Student: The target is a DUF86 domain-containing protein from Cyanophyceae.

Target sequence: MPSRAWPLRIQDILDAIARIQQATAGMSYEQFEDMEDLVLHGILYNFVIIGEASINVNDSIKSRYPQIPWRLMGDMRNVMTHEYFRVKQRLVWNTIENHLPAVVPMLETLLQQEMGEE

Starting binder sequence: MTIEEFIEELLERQTRVAKAARALGKTFDPNSEAQKKLMQSLFAQIIALAELIAEYMEILEELDDADN

Backbone model:
Amino acid sequence: MPSRAWPLRIQDILDAIARIQQATAGMSYEQFEDMEDLVLHGILYNFVIIGEASINVNDSIKSRYPQIPWRLMGDMRNVMTHEYFRVKQRLVWNTIENHLPAVVPMLETLLQQEMGEE
Amino acid sequence: MTIEEFIEELLERQTRVAKAARALGKTFDPNSEAQKKLMQSLFAQIIALAELIAEYMEILEELDDADN
């Protein structure tokens, strides 16, 4: 059986999303395009965390929550590179502004239902 | 319509699908099988559009060199 640490992996995803959202808070798309490499590398690291943590969530949890895009998140480890970020900026922007916020409430619901929290 | 214009239409469509996914997520009912299937479909569309946009961006780069 894989690690019993899957609730920590869900929390890791939520924390990484929050850090990305904090790093981009209040940016216009123009500011996003002109982002300094230091900030960009911080965001990329958090995308790696999302992907790694998603891969390590056990399959039984994933099968109960097919509405959560586990494959999309897992692919972030390999897809969100420095080159992708610079070349496909509109796709990365859309991921940060819309895809990540769509996943948050679904992950929070998962923790609530599986951990018995209110 | 140019390839650039088509890419812009695909980006706009992806944005609309992503905003729909975000809106559904805000009121998501985990006990609704219809909402689960809808969310799966919205993310599947997001992924398919991303792949198509990337393909057309590569085509655009290859076509031109052009130019000046």

All structures and outcomes here are a model's predictions, plausible but not verified by measurement.

What does Phe43→Gly do in the binder's second helix?

Tutor: It is computed to be strongly unfavorable. Phe43 rests against the target's Pro69, Leu72, Val103 and Met106, and with glycine there the binder has no reliable placement. Removing the ring probably leaves that hydrophobic patch unfilled. The starting design remains the current lead.

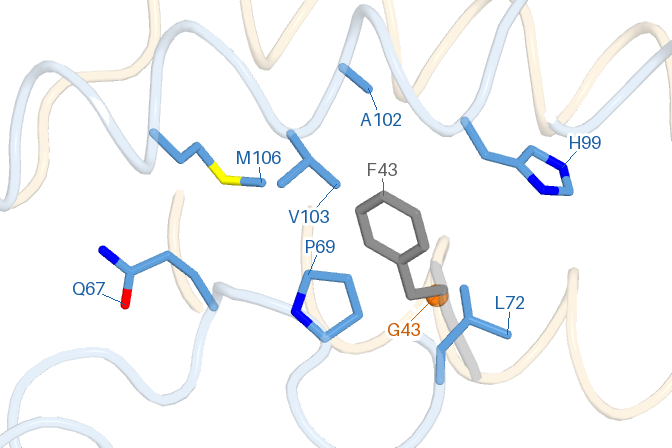
Phe43→Gly overlaid on the lead's pose, with the old side chain gray, the new residue orange and target residues, including Pro69, Leu72, Val103 and Met106, blue. Each close-up shows one of several predicted models, with close polar atoms joined by dashes; the discussion ignores those that don't recur across predictions.

Student: And Arg22→Ile, in the first helix?

Tutor: This mutant is also computed to be highly unfavorable. Arg22 hydrogen-bonds to the backbone of the target's Glu97 and lies against its Pro101. With isoleucine the binding mode becomes uncertain, plausibly because a short, branched hydrocarbon has neither arginine's reach nor its hydrogen-bond donors.

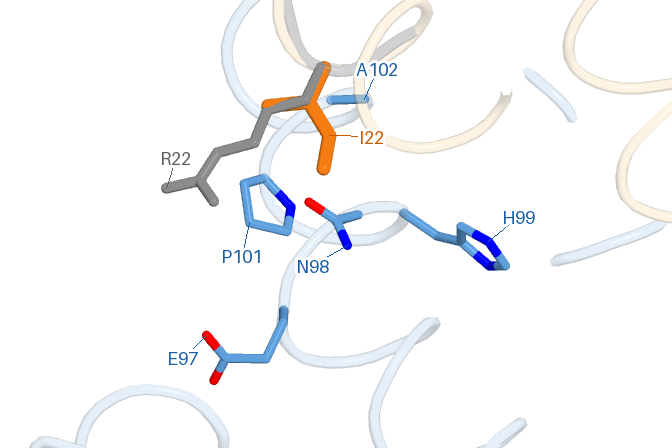
Arg22→Ile overlaid on the lead's pose, near target Glu97, Asn98 and Pro101.

Student: What about Glu8→Gln, earlier in that helix?

Tutor: That is computed to be unfavorable. Glu8 forms a salt bridge with the target's Arg90, and the mutant cannot be placed with confidence. Glutamine is similar in size but neutral, which suggests that the charge matters.

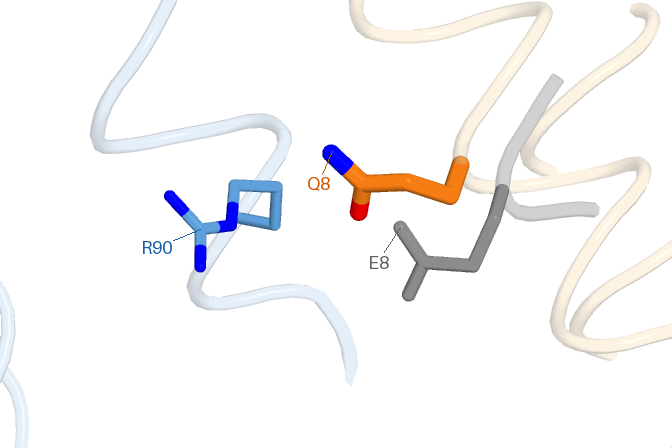
Glu8→Gln beside target Arg90.

Student: How does Ala54→Glu fare in the second helix?

Tutor: It is computed to be favorable, and this mutant becomes the current lead. Alanine only grazes the target's Lys88, and glutamate finds no consistent partner in this prediction. Elsewhere, binder Arg22, Phe43 and Ile47 gain contacts with target Asn98, His99 and Arg71, respectively. A negative charge near Lys88 may help, but the local contacts do not explain the gain.

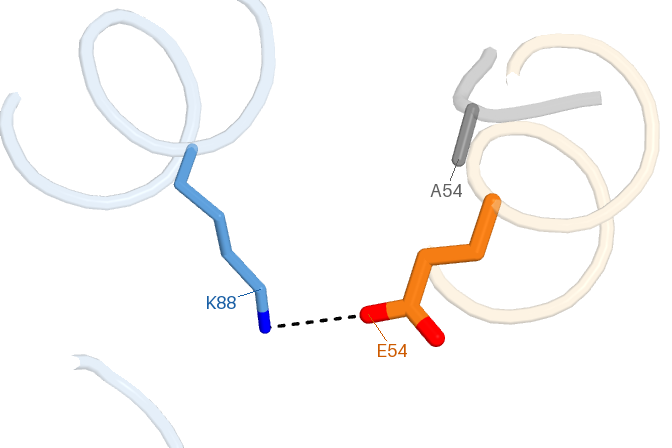
Ala54→Glu beside target Lys88.

Student: What happens with Glu51→Trp, a turn away?

Tutor: The swap is computed to be unfavorable. In the current lead, Glu51 makes a salt bridge with the target's Arg71. Tryptophan still leans on that arginine, but binder Ile47 loses touch with it, and binder Lys36 leaves target Gln67. Aromatic contact seems a poor substitute for the charge pair.

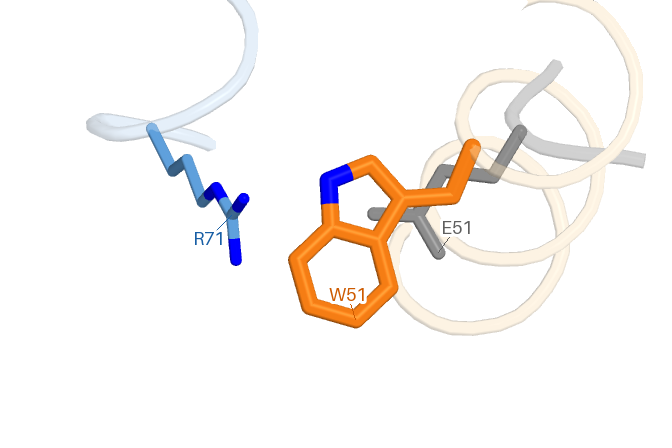
Glu51→Trp with target Arg71.

Student: And Lys36→Tyr, early in the second helix?

Tutor: Tyrosine is computed to be very unfavorable there. Lys36 lies along the target's Gln67, whereas the mutant has no dependable bound arrangement. A rigid ring may fit badly where a slender, flexible chain can adapt.

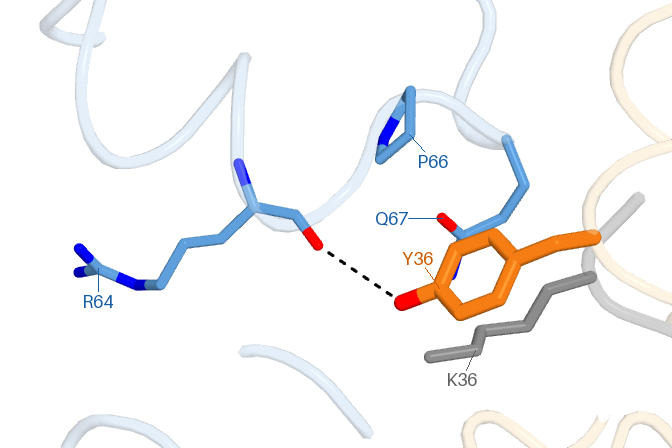
Lys36→Tyr near target Arg64, Pro66 and Gln67.

Student: What does Ile53→Trp do, farther along that helix?

Tutor: By a wide margin, it is computed to be unfavorable. Ile53 makes a hydrophobic contact with the target's Leu91, and with tryptophan the binder's position is unresolved. Both side chains are hydrophobic, so size or shape is the likely problem.

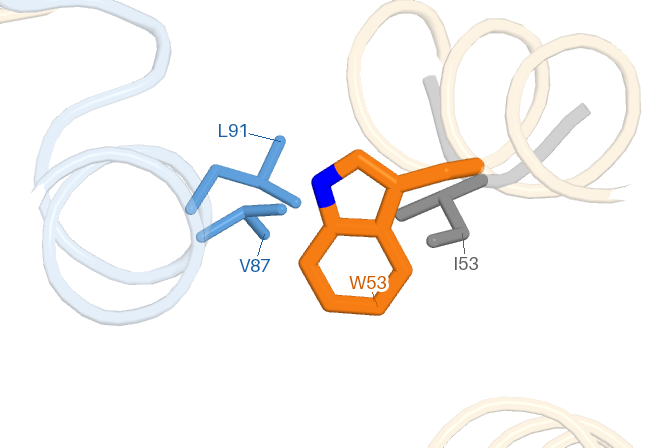
Ile53→Trp overlaid on the lead's pose, near target Val87 and Leu91.

Student: Back in the first helix, what about Ala18→Gly?

Tutor: This is computed to be strongly favorable, so the current lead now carries Gly18 with Glu54. Alanine presses against the target's Asn98, while glycine only brushes its Asn94, Asn98 and His99. Binder Gln14 also gains a backbone hydrogen bond with target Asn94. Glycine usually costs a helix some stability, but losing the methyl group may let this one settle closer to the target.

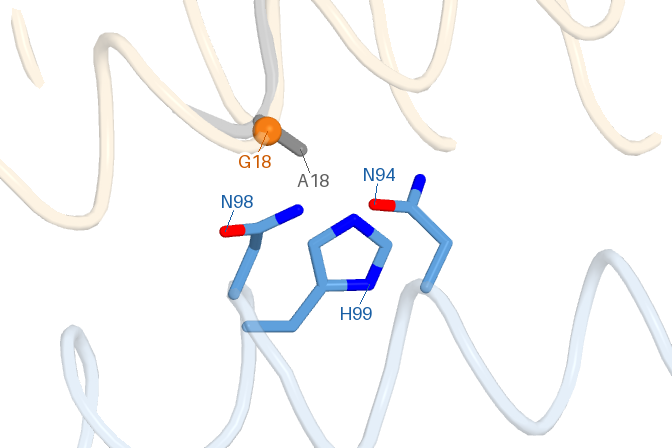
Ala18→Gly facing target Asn94, Asn98 and His99.

Student: What if the binder takes Glu54→Lys?

Tutor: Reversing the charge is computed to be highly unfavorable. In the current lead, Glu54 does form a salt bridge with the target's Lys88, and lysine holds no lasting contact in its place. Binder Gln14 loses its backbone hydrogen bond with target Asn94, although binder Thr15 gains a hydrogen bond to that residue. Glutamate outdoes both alanine and lysine here, consistent with a preference for negative charge near Lys88.

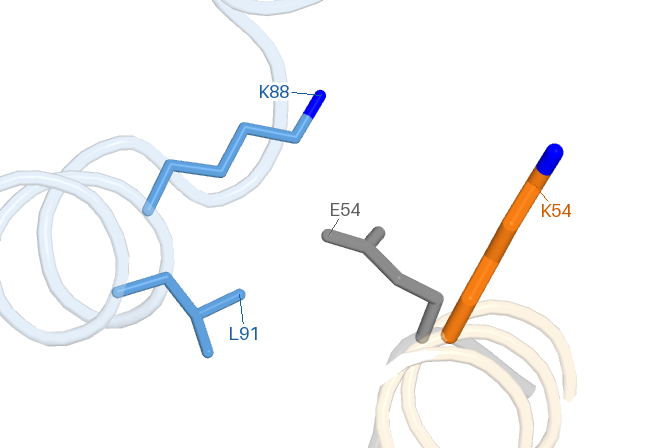
Glu54→Lys near target Lys88 and Leu91.

Student: How about Gly25→Ser, toward the end of the first helix?

Tutor: It is computed to be about neutral, and the current lead keeps glycine. Gly25 skims the target's Ala102 and Pro105. Serine makes fuller contact with Ala102, but binder Phe43 loses target Ala102 and Val103, and binder Glu54 loses its salt bridge. The gain and losses may offset each other.

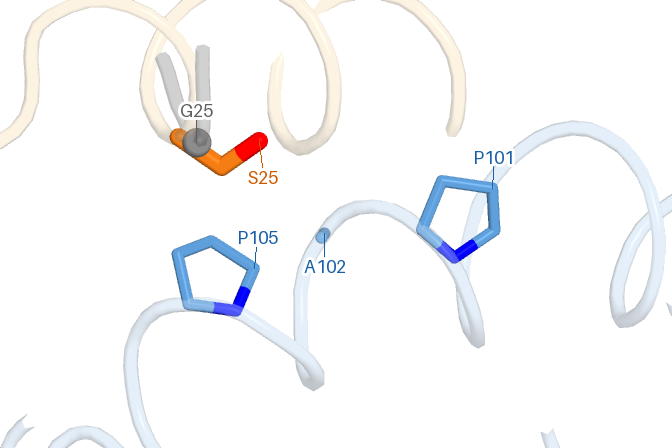
Gly25→Ser opposite target Pro101, Ala102 and Pro105.

Student: And Gly18→Gln in the binder?

Tutor: That mutation is computed to be strongly unfavorable. Glycine's light touch on target Asn94, Asn98 and His99 gives way to a poorly defined complex. Glutamine could in principle hydrogen-bond with such neighbors, but if even alanine is less suitable than glycine, there is probably no room for it.

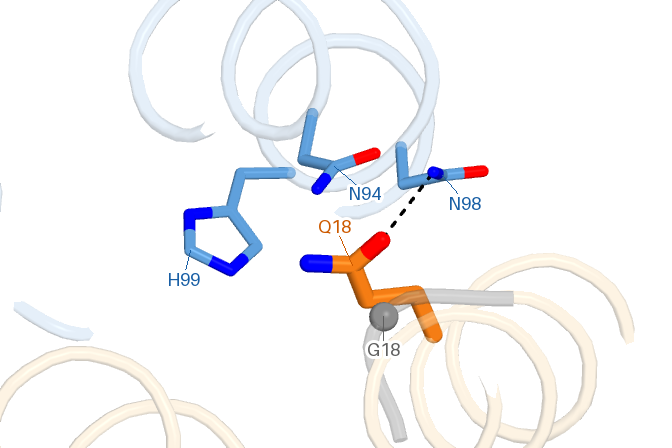
Gly18→Gln with target Asn94, Asn98 and His99.

Student: What does Pro30→Asp do in the loop between the binder's helices?

Tutor: The effect is computed to be large and unfavorable. Pro30 sits against the target's Thr109, and the aspartate mutant finds no convincing way to dock. Proline offers a nonpolar surface and stiffens the loop, and losing either could matter.

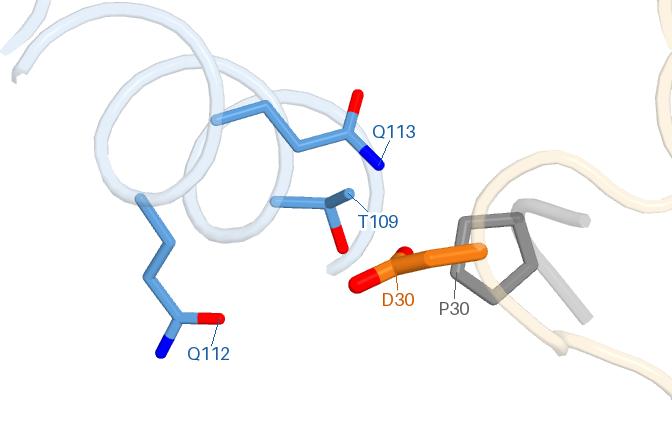
Pro30→Asp overlaid on the lead's pose, near target Thr109, Gln112 and Gln113.

Student: And Met57→Glu, in the second helix?

Tutor: Glutamate here is computed to be favorable, and it joins Gly18 and Glu54 in the current lead. Methionine touches the target's Val87, and glutamate keeps that contact while also reaching target Phe85. The added packing may contribute, but no salt bridge appears, so the contacts do not show why an acid suits this spot.

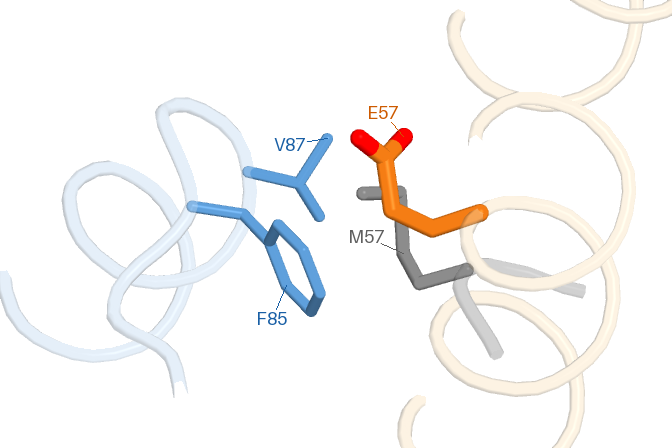
Met57→Glu against target Phe85 and Val87.

Student: How does the binder respond to Gly18→Asp?

Tutor: This mutant is computed to be very unfavorable. Gly18 lies just within reach of the target's Asn98 and His99, and aspartate leaves the binder without a trustworthy placement. Burying a charge may add to the cost, but crowding would account for alanine, glutamine and aspartate alike.

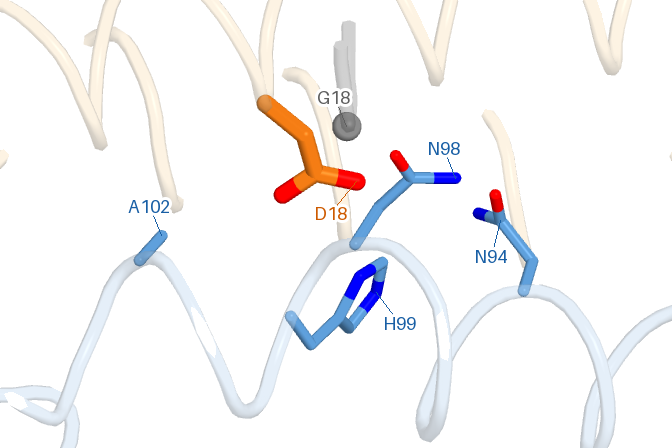
Gly18→Asp near target Asn94, Asn98, His99 and Ala102.

Student: What about the binder's Lys36→His?

Tutor: It is computed to be unfavorable. Histidine keeps lysine's contact with target Gln67 and adds a hydrogen bond to it, while binder Gln40 and Phe43 gain contacts with target Gln67 and Met106, respectively. However, binder Phe28 loses Gln67, binder Glu57 loses target Phe85, and binder Glu61 is no longer near the like charge of target Glu83. These mixed shifts give no clear cause, though histidine and tyrosine together suggest that rings suit this position less than lysine does.

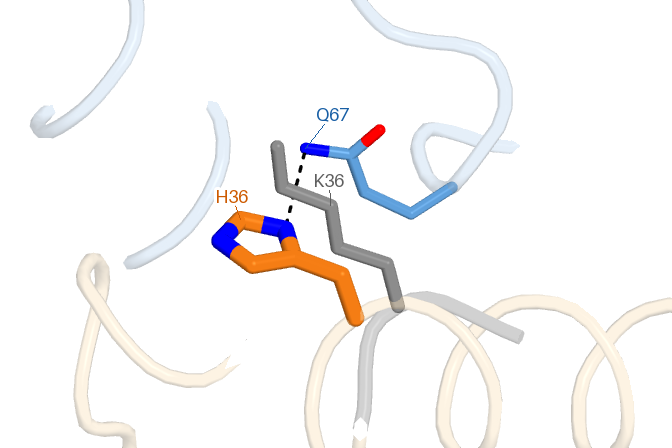
Lys36→His beside target Gln67.

Student: What happens with Gly25→Lys in the first helix?

Tutor: Lysine is computed to be highly unfavorable. Where glycine lightly meets the target's Ala102 and Pro105, the mutant yields no well-defined complex. A gap that tolerates serine may be too narrow for a long, charged side chain.

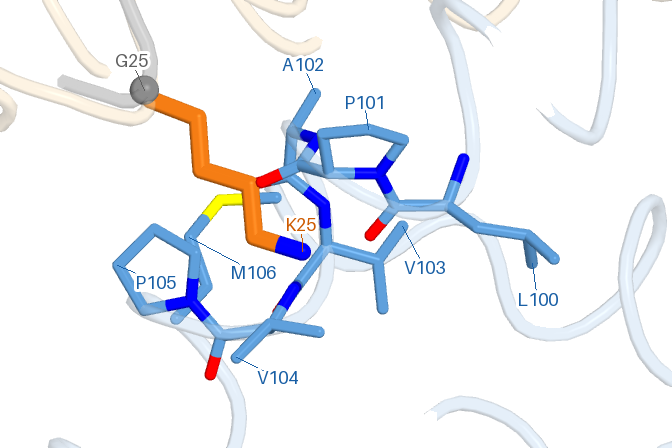
Gly25→Lys overlaid on the lead's pose, near target Pro101, Ala102 and Pro105.

Student: And Gly25→Arg?

Tutor: It too is computed to be strongly unfavorable. The close approach to target Ala102 and Pro105 again gives way to an uncertain placement. Bulk is the likely cause, though lysine and arginine cannot separate size from positive charge.

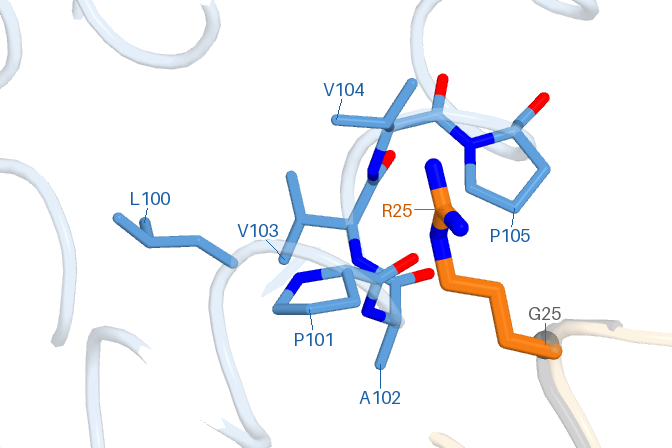
Gly25→Arg overlaid on the lead's pose, with target residues Leu100 through Pro105.

Student: What does Glu61→Asn do, late in the second helix?

Tutor: The change is computed to be essentially neutral, so the current lead retains Glu61. Glutamate rests on the target's Phe85 but sits near the negative charge of its Glu83. Asparagine makes no persistent target contact, so relief from repulsion may balance the lost packing.

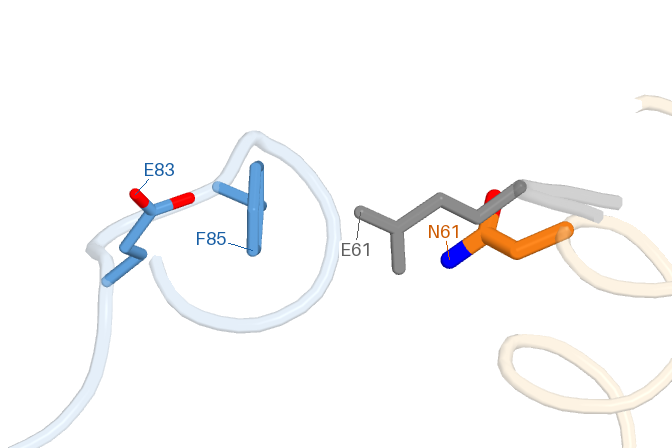
Glu61→Asn near target Glu83 and Phe85.

Student: Which design comes out best overall?

Tutor: The one carrying Ala18→Gly, Ala54→Glu and Met57→Glu. It is computed to be far more favorable than the start, and its interface is predicted with confidence.

Its sequence is: MTIEEFIEELLERQTRVGKAARALGKTFDPNSEAQKKLMQSLFAQIIALAELIEEYEEILEELDDADN

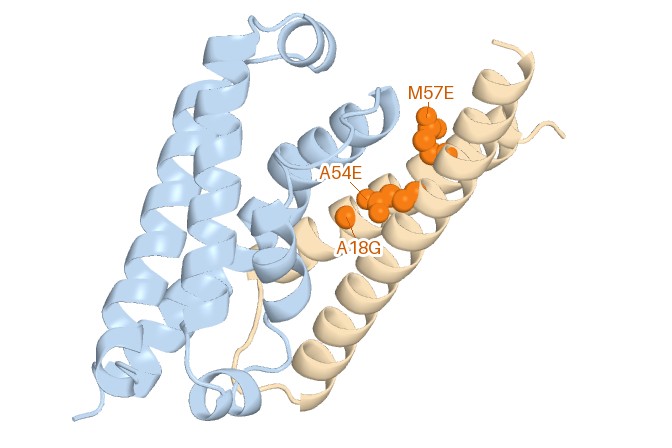
The whole final complex, with the target pale blue, the binder pale orange and the changed binder positions 18, 54 and 57 as orange spheres.

Student: So what does this target want from a binder?

Tutor: The predictions favor a hydrophobic center, with binder Phe43 against the target's patch around Pro69, Leu72 and Val103, and a moderately sized Ile53 against target Leu91. Binder Phe28, Met39, Ile46 and Ile47 add modelled packing, though no mutant tests them. Around these, the predictions favor Arg22 reaching the backbone of target Glu97, Pro30 against target Thr109, and a flexible Lys36 along target Gln67.

They also favor glutamates at binder positions 8, 51 and 54, facing the target's Arg90, Arg71 and Lys88, respectively, and another at 57 beside its Phe85 and Val87. Where the first helix runs close to the target, small residues do best: glycine at 18, and glycine or serine at 25. Binder position 61 accepts glutamate or asparagine.

On the binder, the predictions argue against stripping the ring from 43, replacing Arg22 or Pro30, giving up the salt-bridging acids, putting rings at 36 or tryptophan at 53, and crowding 18 or 25.